# A Nanobody on the Loop and Helix Face of YhbY

## The site and the starting design

Begin with a lysine. It sits in a loop of the target, close to an aspartate and a serine, and it offers a binder two things at once: a positive charge to pair with and a long, greasy stem to lie against. The target is YhbY, a ribosome assembly RNA-binding protein from a Marinimicrobia bacterium. The binder is a nanobody, a single antibody domain that makes contact mainly through three loops, CDR1, CDR2 and CDR3.

Target sequence: MNLTSKQRKFLKSKAHHLKPKVLIGKNNISEGVISSIDDSLNTNELIKVRFHEGKVTEDRKKMLADSLKCQVVGCIGKILILFRQNQDKDKQKIKI

Starting binder sequence: QVQLVESGGGSVQAGGSLRLSCAASGRTSSIHWMAWFRQAPGKERENVAVIFLETGDIYYAESVKGRFTISRDNAKNTVYLQMNSLKPEDTAVYYCAAFVLRKTSGGGQGLTSYWGQGTQVTVSS

Modelled complex:
Amino acid sequence: MNLTSKQRKFLKSKAHHLKPKVLIGKNNISEGVISSIDDSLNTNELIKVRFHEGKVTEDRKKMLADSLKCQVVGCIGKILILFRQNQDKDKQKIKI
Amino acid sequence: QVQLVESGGGSVQAGGSLRLSCAASGRTSSIHWMAWFRQAPGKERENVAVIFLETGDIYYAESVKGRFTISRDNAKNTVYLQMNSLKPEDTAVYYCAAFVLRKTSGGGQGLTSYWGQGTQVTVSS
Repeated sequence: MNLTSKQRKFLKSKAHHLKPKVLIGKNNISEGVISSIDDSLNTNELIKVRFHEGKVTEDRKKMLADSLKCQVVGCIGKILILFRQNQDKDKQKIKI
Repeated sequence: QVQLVESGGGSVQAGGSLRLSCAASGRTSSIHWMAWFRQAPGKERENVAVIFLETGDIYYAESVKGRFTISRDNAKNTVYLQMNSLKPEDTAVYYCAAFVLRKTSGGGQGLTSYWGQGTQVTVSS
């Protein structure tokens, strides 16, 4: 994770009113779930996803983040806050 | 593109072992992570194990932890699944999958998957 404490706090604030965009069932790493999260990150850069089933362990969070090359901003219960900034600086929606 | 060929499936009695192989060819340097999935009759395809090729990080489904081991031979572009202490509920078609990250025109990342044809594993009691 490359986020500083200040960046994390800023991103948590921006995410406060967001609703979860993707629901994650017991098959964390299904192609469909990964594709949905990838599309959402490409569109919005900062999203919430919700784990529908099972415990939200550090391994599940890390596996998801690694598979999508995104950052875990925070976790509130079964809701995970994910960030992946657009690589083209001119197209970035969220400046950190 | 990426092509995947699984091998090593077969029939075995409960408690036995099998080793699956997945040979990758084509643009294998573009692969971000590889995985084994399985699908039993009448059930959804489920992830069994994952290996991230850059970091070597490995993850397992809870149902197979301690019994299955995923590994890689970089020289042969081959991923393996060593399956020990097999149970009848492990009976399924096992699929190798490769996931490739690429840049999209919007500056984000697109995820593309490639799949093998599958190899049958049957565990009798």

Residues are numbered sequentially along each chain, not by an antibody scheme. Every structure here was modelled, and whether an edit helped, hurt or did nothing was computed too, not measured.

The lysine is the target's Lys69. In the starting model, Glu54 in the binder's CDR2 formed a salt bridge with it, while His32 (CDR1) and Leu101 (CDR3) lay against it. Nearby, the binder's Trp33, Phe37 and Asn47 gathered around the target's Ile29. Asp57 in CDR2 paired with the target's Lys62, and Tyr59 covered Met63. On the far side, CDR3 ran along a helix, where Leu111 touched the target's Ile34 and Asp38.

Each mutant below was compared with the running best, the strongest predicted design up to that point.

## CDR1 beside Lys69

The H32E substitution was predicted to reduce affinity for the target. In the starting design, binder His32 hydrogen-bonded through its side chain to the backbone of the target's Asp66 and rested on Ser67 and Lys69. Glu32 replaced all of this with a salt bridge to Lys69. Elsewhere, binder Asn47 lost its contact with the target's Ile29, although Trp33 gained one with Ile34. A plausible reading is that the new ion pair did not repay the lost hydrogen bond and packing, especially as Glu54 already served that lysine. The starting design remained the running best.

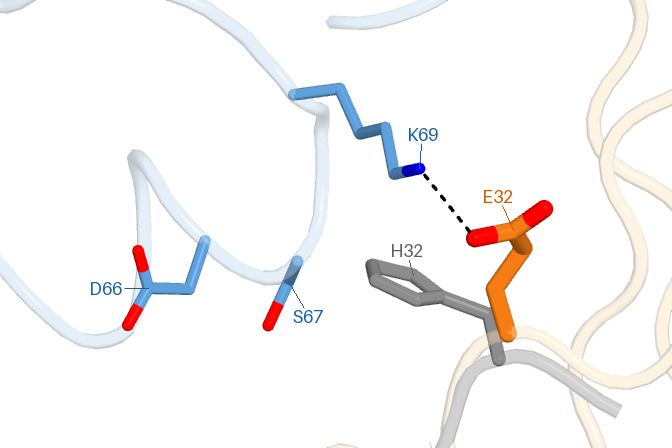
Close-up of H32E, with the old side chain in gray, the new one in orange, and the target's Asp66, Ser67 and Lys69 in blue. Throughout, dashed lines are the polar contacts of just the one model drawn; the text follows the consensus of the predictions, so the two can differ.

## CDR3 along the helix and the neighboring loop

For G110R, predicted binding to the target was higher. Gly110 sits in CDR3, and with no side chain it had made only slight contact with the target's Asp38. Arg110 reached the neighboring Asp39 and formed a salt bridge. The likely reason is simple charge pairing: a positive side chain was placed where the target is acidic. G110R became the running best, and the mutants that followed were built on it.

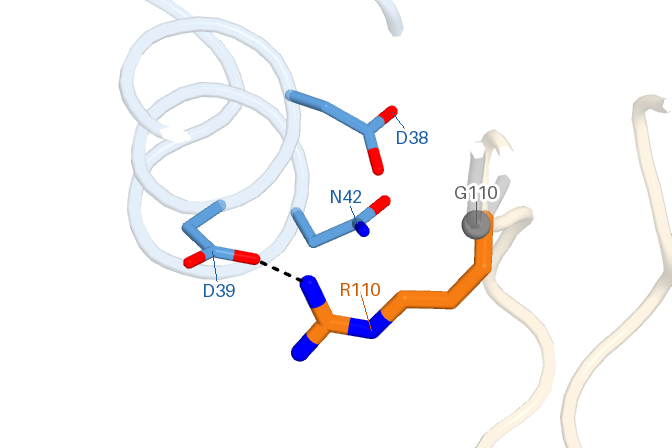
Close-up of G110R, with the target's Asp38, Asp39 and Asn42.

The next mutant joined two CDR3 edits, L101M and T112I. Modelled together, they earned a predicted verdict of inconsequential. Leu101 had rested on the target's Lys69; Met101 kept that contact and added Leu68. Position 112 had no lasting contact with the target as threonine or as isoleucine. Tyr59 gained a contact with the target's Asp59, while Leu111 lost its packing against Asp38. At position 101, one flexible hydrophobic side chain had replaced another, which may be why so little changed. The running best stood.

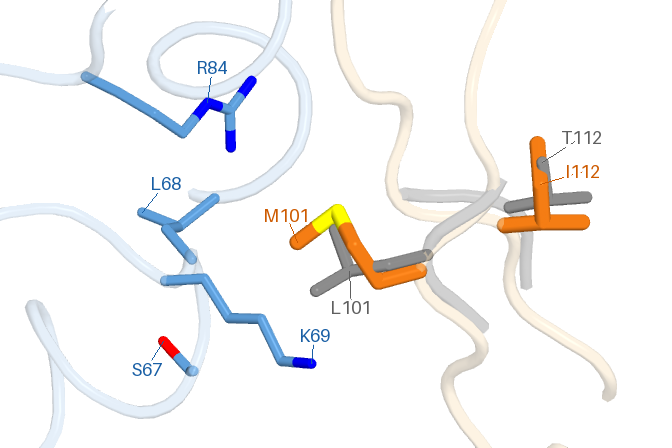
Close-up of L101M and T112I, with the target's Ser67, Leu68, Lys69 and Arg84.

Another CDR3 pair followed, G107P with L111W. The likely effect was that binding got much weaker, a large predicted loss. Gly107 had shared a backbone-to-backbone hydrogen bond with the target's Gln87, and Pro107 made no lasting contact. Leu111 had nestled against Ile34 and Asp38 and hydrogen-bonded to Asp38 through its own backbone. Trp111 kept the Asp38 packing and reached Ser67 and Leu68, but lost Ile34 and the backbone bond. Proline's lack of a backbone N–H and tryptophan's bulk could each have contributed; with both edits present, the blame cannot be divided. The pair was not carried forward.

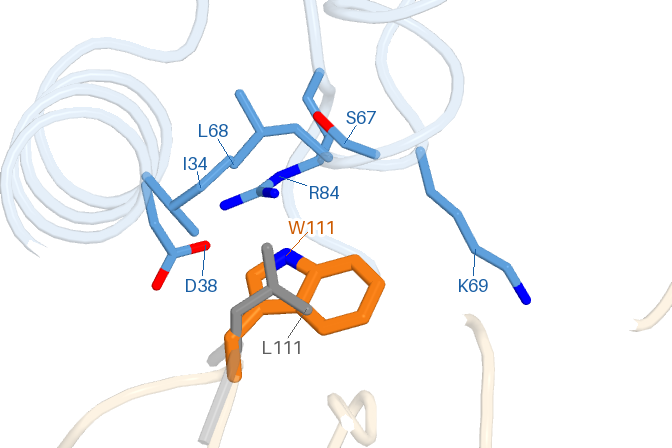
Close-up of L111W, with the target's Ile34, Asp38, Ser67, Leu68, Lys69 and Arg84.

Consider G106S, which was predicted to leave binding about where it was. Gly106 lies in the part of CDR3 facing the target's Asn86 and Lys91, and had only brushed against them. Ser106 formed a hydrogen bond to Asn86, but through its backbone. The added hydroxyl therefore had no recorded role of its own, which fits the flat result. The running best was unchanged.

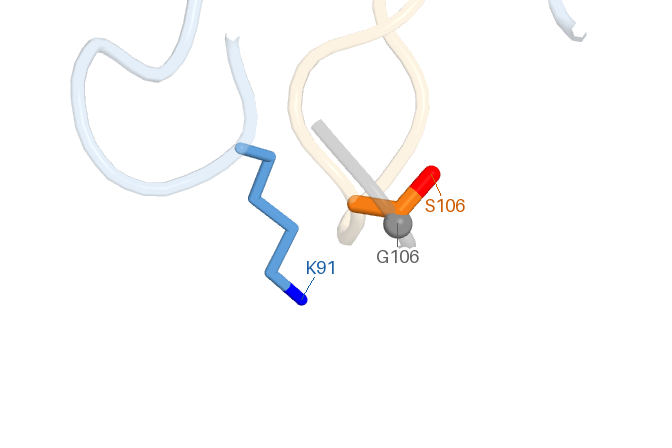
Close-up of G106S, with the target's Lys91.

The S113R substitution was predicted to reduce affinity for the target. Ser113, near the end of CDR3, had only light contact with the target's Glu31. Arg113 lay against Ser35 instead, without a recorded salt bridge to any of the acidic residues nearby. The framework residue Glu44 even gained a hydrogen bond and packing with the target's Ser30. These contacts, taken alone, do not explain the loss. Ser113 stayed in the running best.

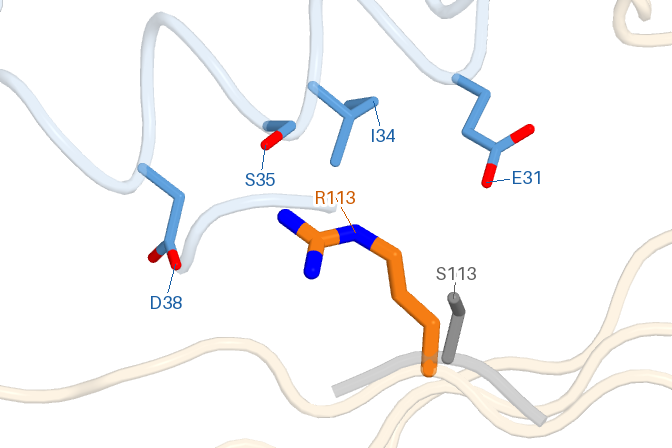
Close-up of S113R, with the target's Glu31, Ile34, Ser35 and Asp38.

For G106P, predicted binding to the target was steady. Where Gly106 had made slight contact with Asn86 and Lys91, Pro106 lay against Lys91. At the same time, the neighboring Gly107 lost its backbone-to-backbone hydrogen bond with Gln87. The new packing may have offset that loss. There is also a lesson here about the G107P and L111W pair: losing the Gln87 bond did not by itself guarantee a large penalty. The running best stayed as it was.

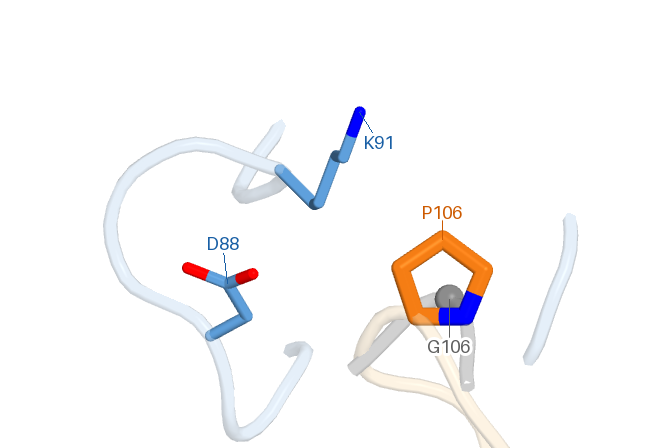
Close-up of G106P, with the target's Asp88 and Lys91.

## CDR1 and CDR2 around Ile29 and Met63

The W33I mutant returned to CDR1, and its predicted verdict was strongly detrimental. Trp33 had covered the target's Ile29 and Ser67 and hydrogen-bonded through its side chain to the backbone of Ser67. Ile33 kept only the Ser67 packing. His32 picked up a hydrogen bond to the Ser67 backbone, and Tyr59 gained one to Asp66, but Asn47 lost Ile29 and Leu111 lost both its contacts with Asp38. Isoleucine is smaller than tryptophan and has no polar group in its side chain, so lost coverage and hydrogen bonding are a reasonable inference here. Trp33 was retained.

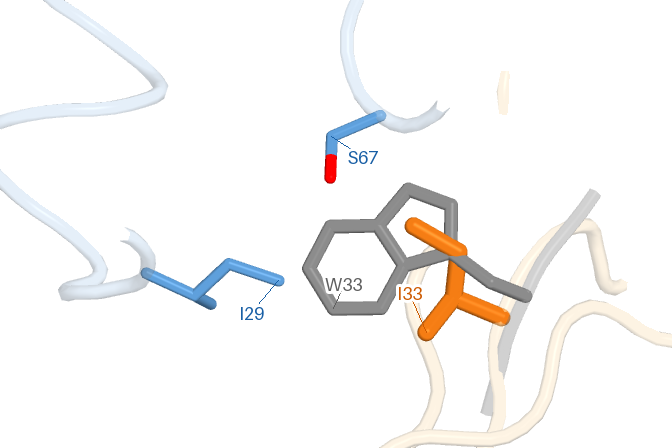
Close-up of W33I, with the target's Ile29 and Ser67.

The likely effect of V50Y was that binding got weaker. Val50, in CDR2, had only grazed the target's Ile29. Tyr50 rested on Met63 instead, and Tyr59 gained contacts with Lys62 and Asp66. Against this, Trp33 shifted its packing from Ile29 to Ile34, Asn47 lost Ile29, and Leu111 lost its packing on Asp38. The larger ring may have disturbed its neighbors more than it contributed. Val50 stayed in the running best.

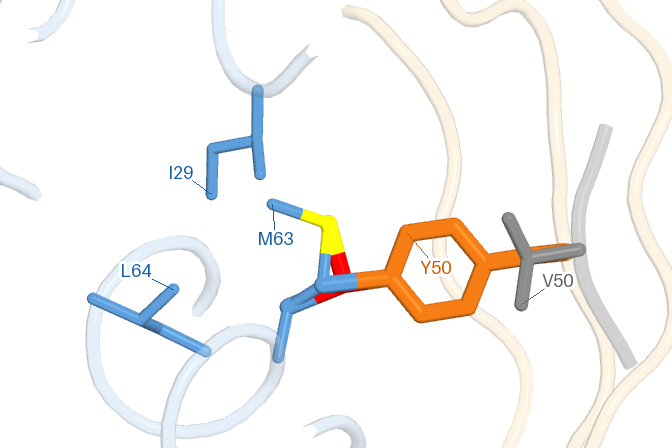
Close-up of V50Y, with the target's Ile29, Met63 and Leu64.

Consider W33V combined with L101M, a pair predicted to improve binding. Val33 made only slight contact with the target's Ser67, giving up everything else Trp33 had done. Met101 again covered Leu68 as well as Lys69. His32 moved its side-chain hydrogen bond from the backbone of Asp66 to that of Ser67. Asn47 exchanged packing on Ile29 for a backbone-to-backbone hydrogen bond with it, and added packing on Met63.

This result resists a tidy story. W33I had looked far worse, yet valine, a close relative of isoleucine, appeared in a mutant that looked better. L101M had been neutral alongside T112I. Neither edit can claim the credit, and the contacts do not settle why valine and isoleucine fared so differently. Both edits entered the running best.

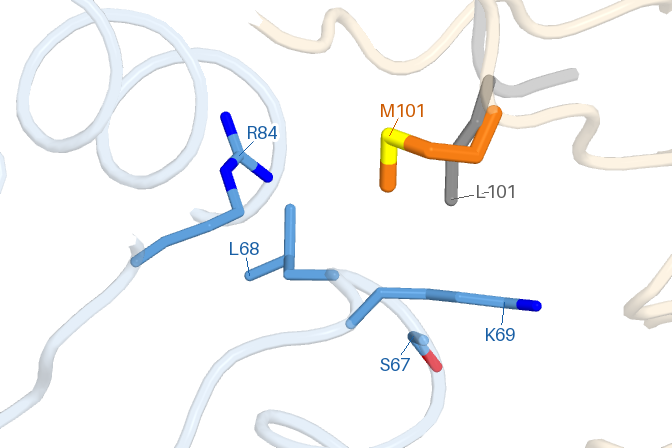
Close-up of L101M, with the target's Ser67, Leu68, Lys69 and Arg84.

The D57N substitution was predicted to reduce affinity for the target. Asp57, in CDR2, had formed a salt bridge with the target's Lys62, despite sitting uncomfortably near the like-charged Asp66. Asn57 hydrogen-bonded to Asp66 but lost the ion pair. The whole binder also settled differently on the target: Arg45 and Asn47 formed backbone hydrogen bonds to Asn27, while His32 lost its bond to Ser67 and its packing on Lys69. Loss of the negative charge opposite Lys62 is the simplest inference, though the shift muddies it. Asp57 was kept.

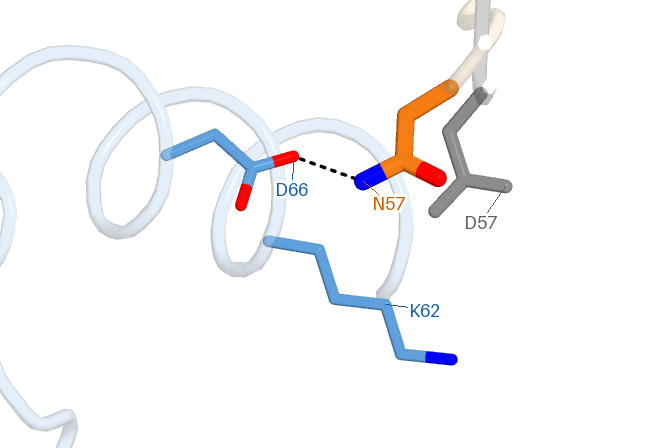
Close-up of D57N, with the target's Lys62 and Asp66.

## CDR3 and CDR2 on the new background

S113R came up again, now alongside Val33 and Met101. For this mutant, predicted binding to the target was higher. Ser113 had no lasting contact with the target in this background. Arg113 both hydrogen-bonded to Ser35 and lay against it, and Arg110 gained packing on Asn42. In the earlier background, Arg113 had packed on Ser35 without that hydrogen bond. The extra bond may have helped, but the reversal mainly shows that the value of an edit can depend on its surroundings. S113R joined the running best.

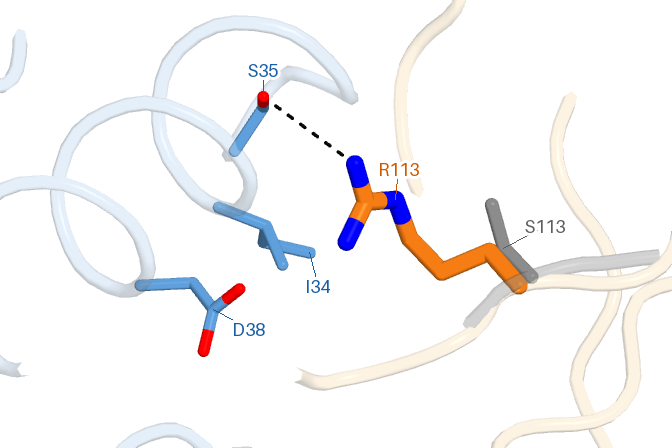
Close-up of S113R on the later background, with the target's Ile34, Ser35 and Asp38.

The next mutant paired Y59M in CDR2 with G106K in CDR3, and the predicted verdict was detrimental. Tyr59 had covered the target's Asp59, Arg60 and Met63; Met59 kept Asp59 and Met63 but exchanged Arg60 for Lys62. Lys106 formed a backbone hydrogen bond to Lys91. Trp115 gained a hydrogen bond to Glu31, while Ser63 lost one to Asn28 and Arg110 lost its packing on Asn42. Bringing one lysine near another may have been unhelpful, but the edits were not separated, so the cause stays open. Neither was kept.

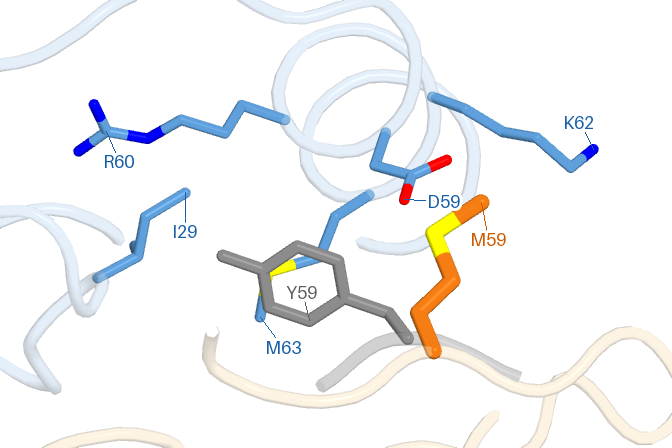
Close-up of Y59M, with the target's Ile29, Asp59, Arg60, Lys62 and Met63.

The likely effect of M101L with G106S, both in CDR3, was that binding got neither stronger nor weaker. Leu101 kept Lys69 but exchanged Leu68 for Arg84. Ser106 touched Lys91 as lightly as glycine had. Arg113 gained a salt bridge with Asp38, yet no overall benefit was predicted. Leucine and methionine are both hydrophobic and similar in size, which may explain the even trade. The running best kept Met101 and Gly106.

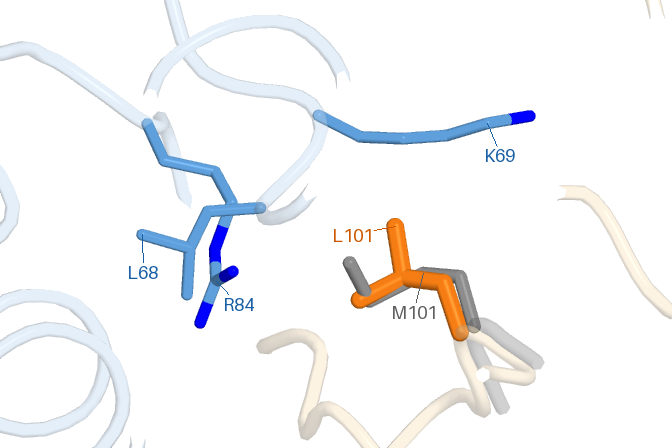
Close-up of M101L, with the target's Leu68, Lys69 and Arg84.

Consider R110K, which was predicted to leave binding about the same. Arg110 had a salt bridge with the target's Asp39 and packed on Asn42, whereas Lys110 only skimmed Asp38 and Asn42. On contacts alone, a loss might have been expected. Lysine does keep the positive charge near those acidic residues, and that may have been enough. Arg110 remained.

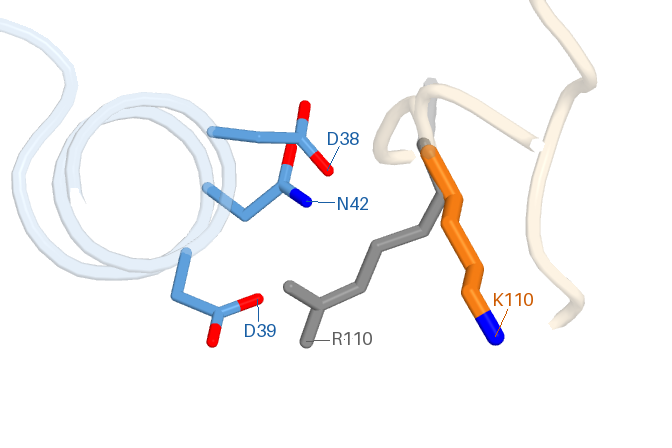
Close-up of R110K, with the target's Asp38, Asp39 and Asn42.

The F52D substitution was predicted to be roughly neutral with respect to affinity for the target. Phe52, in CDR2, had covered Met63, Asp66 and Ser67. Asp52 touched only Asp66, and brought a like charge close to it. Other contacts appeared: Met101 reached Arg84, Gln109 hydrogen-bonded to the backbone of Gln85, and Trp115 hydrogen-bonded to Glu31. Perhaps these made up the difference, but the contacts do not prove it. Phe52 stayed.

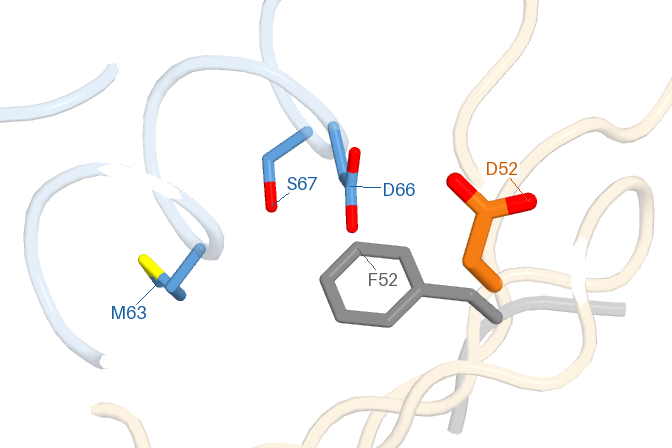
Close-up of F52D, with the target's Met63, Asp66 and Ser67.

## The finished complex

The overall best design was the running best after S113R was accepted on the later background. It carried W33V, L101M, G110R and S113R, and was predicted to bind far better than the starting design.

Final binder sequence: QVQLVESGGGSVQAGGSLRLSCAASGRTSSIHVMAWFRQAPGKERENVAVIFLETGDIYYAESVKGRFTISRDNAKNTVYLQMNSLKPEDTAVYYCAAFVMRKTSGGGQRLTRYWGQGTQVTVSS

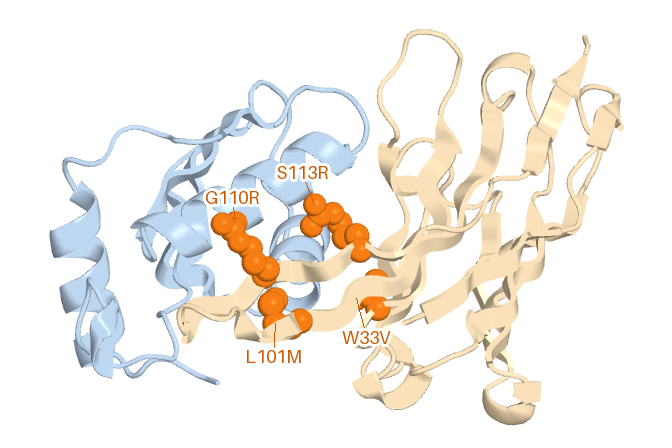
The whole final complex, with the target in pale blue, the binder in pale orange, and the side chains that differ from the start as orange spheres.

## What this target wants from a binder

At binder position 110, the predictions favor a positive side chain facing the target's Asp38 and Asp39. Arginine improved on glycine, and lysine did about as well as arginine. At position 57, they favor aspartate opposite Lys62; asparagine kept the polarity but not the charge, and looked worse. Glu54 held its salt bridge with Lys69 in both the starting and final models, a sensible contact to preserve, although no edit tested it.

Position 32 favored histidine, which can hydrogen-bond and pack beside Ser67 and Lys69, over glutamate. Position 101 wants a hydrophobic side chain: leucine and methionine looked interchangeable, though they were compared only in mutants carrying a second edit. Position 50 favored compact valine over bulky tyrosine. Position 52 accepted phenylalanine or aspartate, so its packing looked less essential than its contacts suggested.

Some positions call for caution. Arginine at 113 looked worse in one background and better in another, so it is best judged together with its neighbors. At 33, valine succeeded only in company with Met101, while isoleucine failed on an earlier background; that does not amount to a general rule about small side chains. Position 106 tolerated serine and proline, but lysine there was tested only with Y59M, in a mutant that looked worse. Keeping Tyr59 is therefore the safer choice, not a proven need.

What the predictions advise against most clearly is the G107P and L111W pair, along with removing the charge at 57. The broader habit to learn is to match charge where the target offers it, protect the hydrogen bonds and packing already in place, and retest an edit when its surroundings change.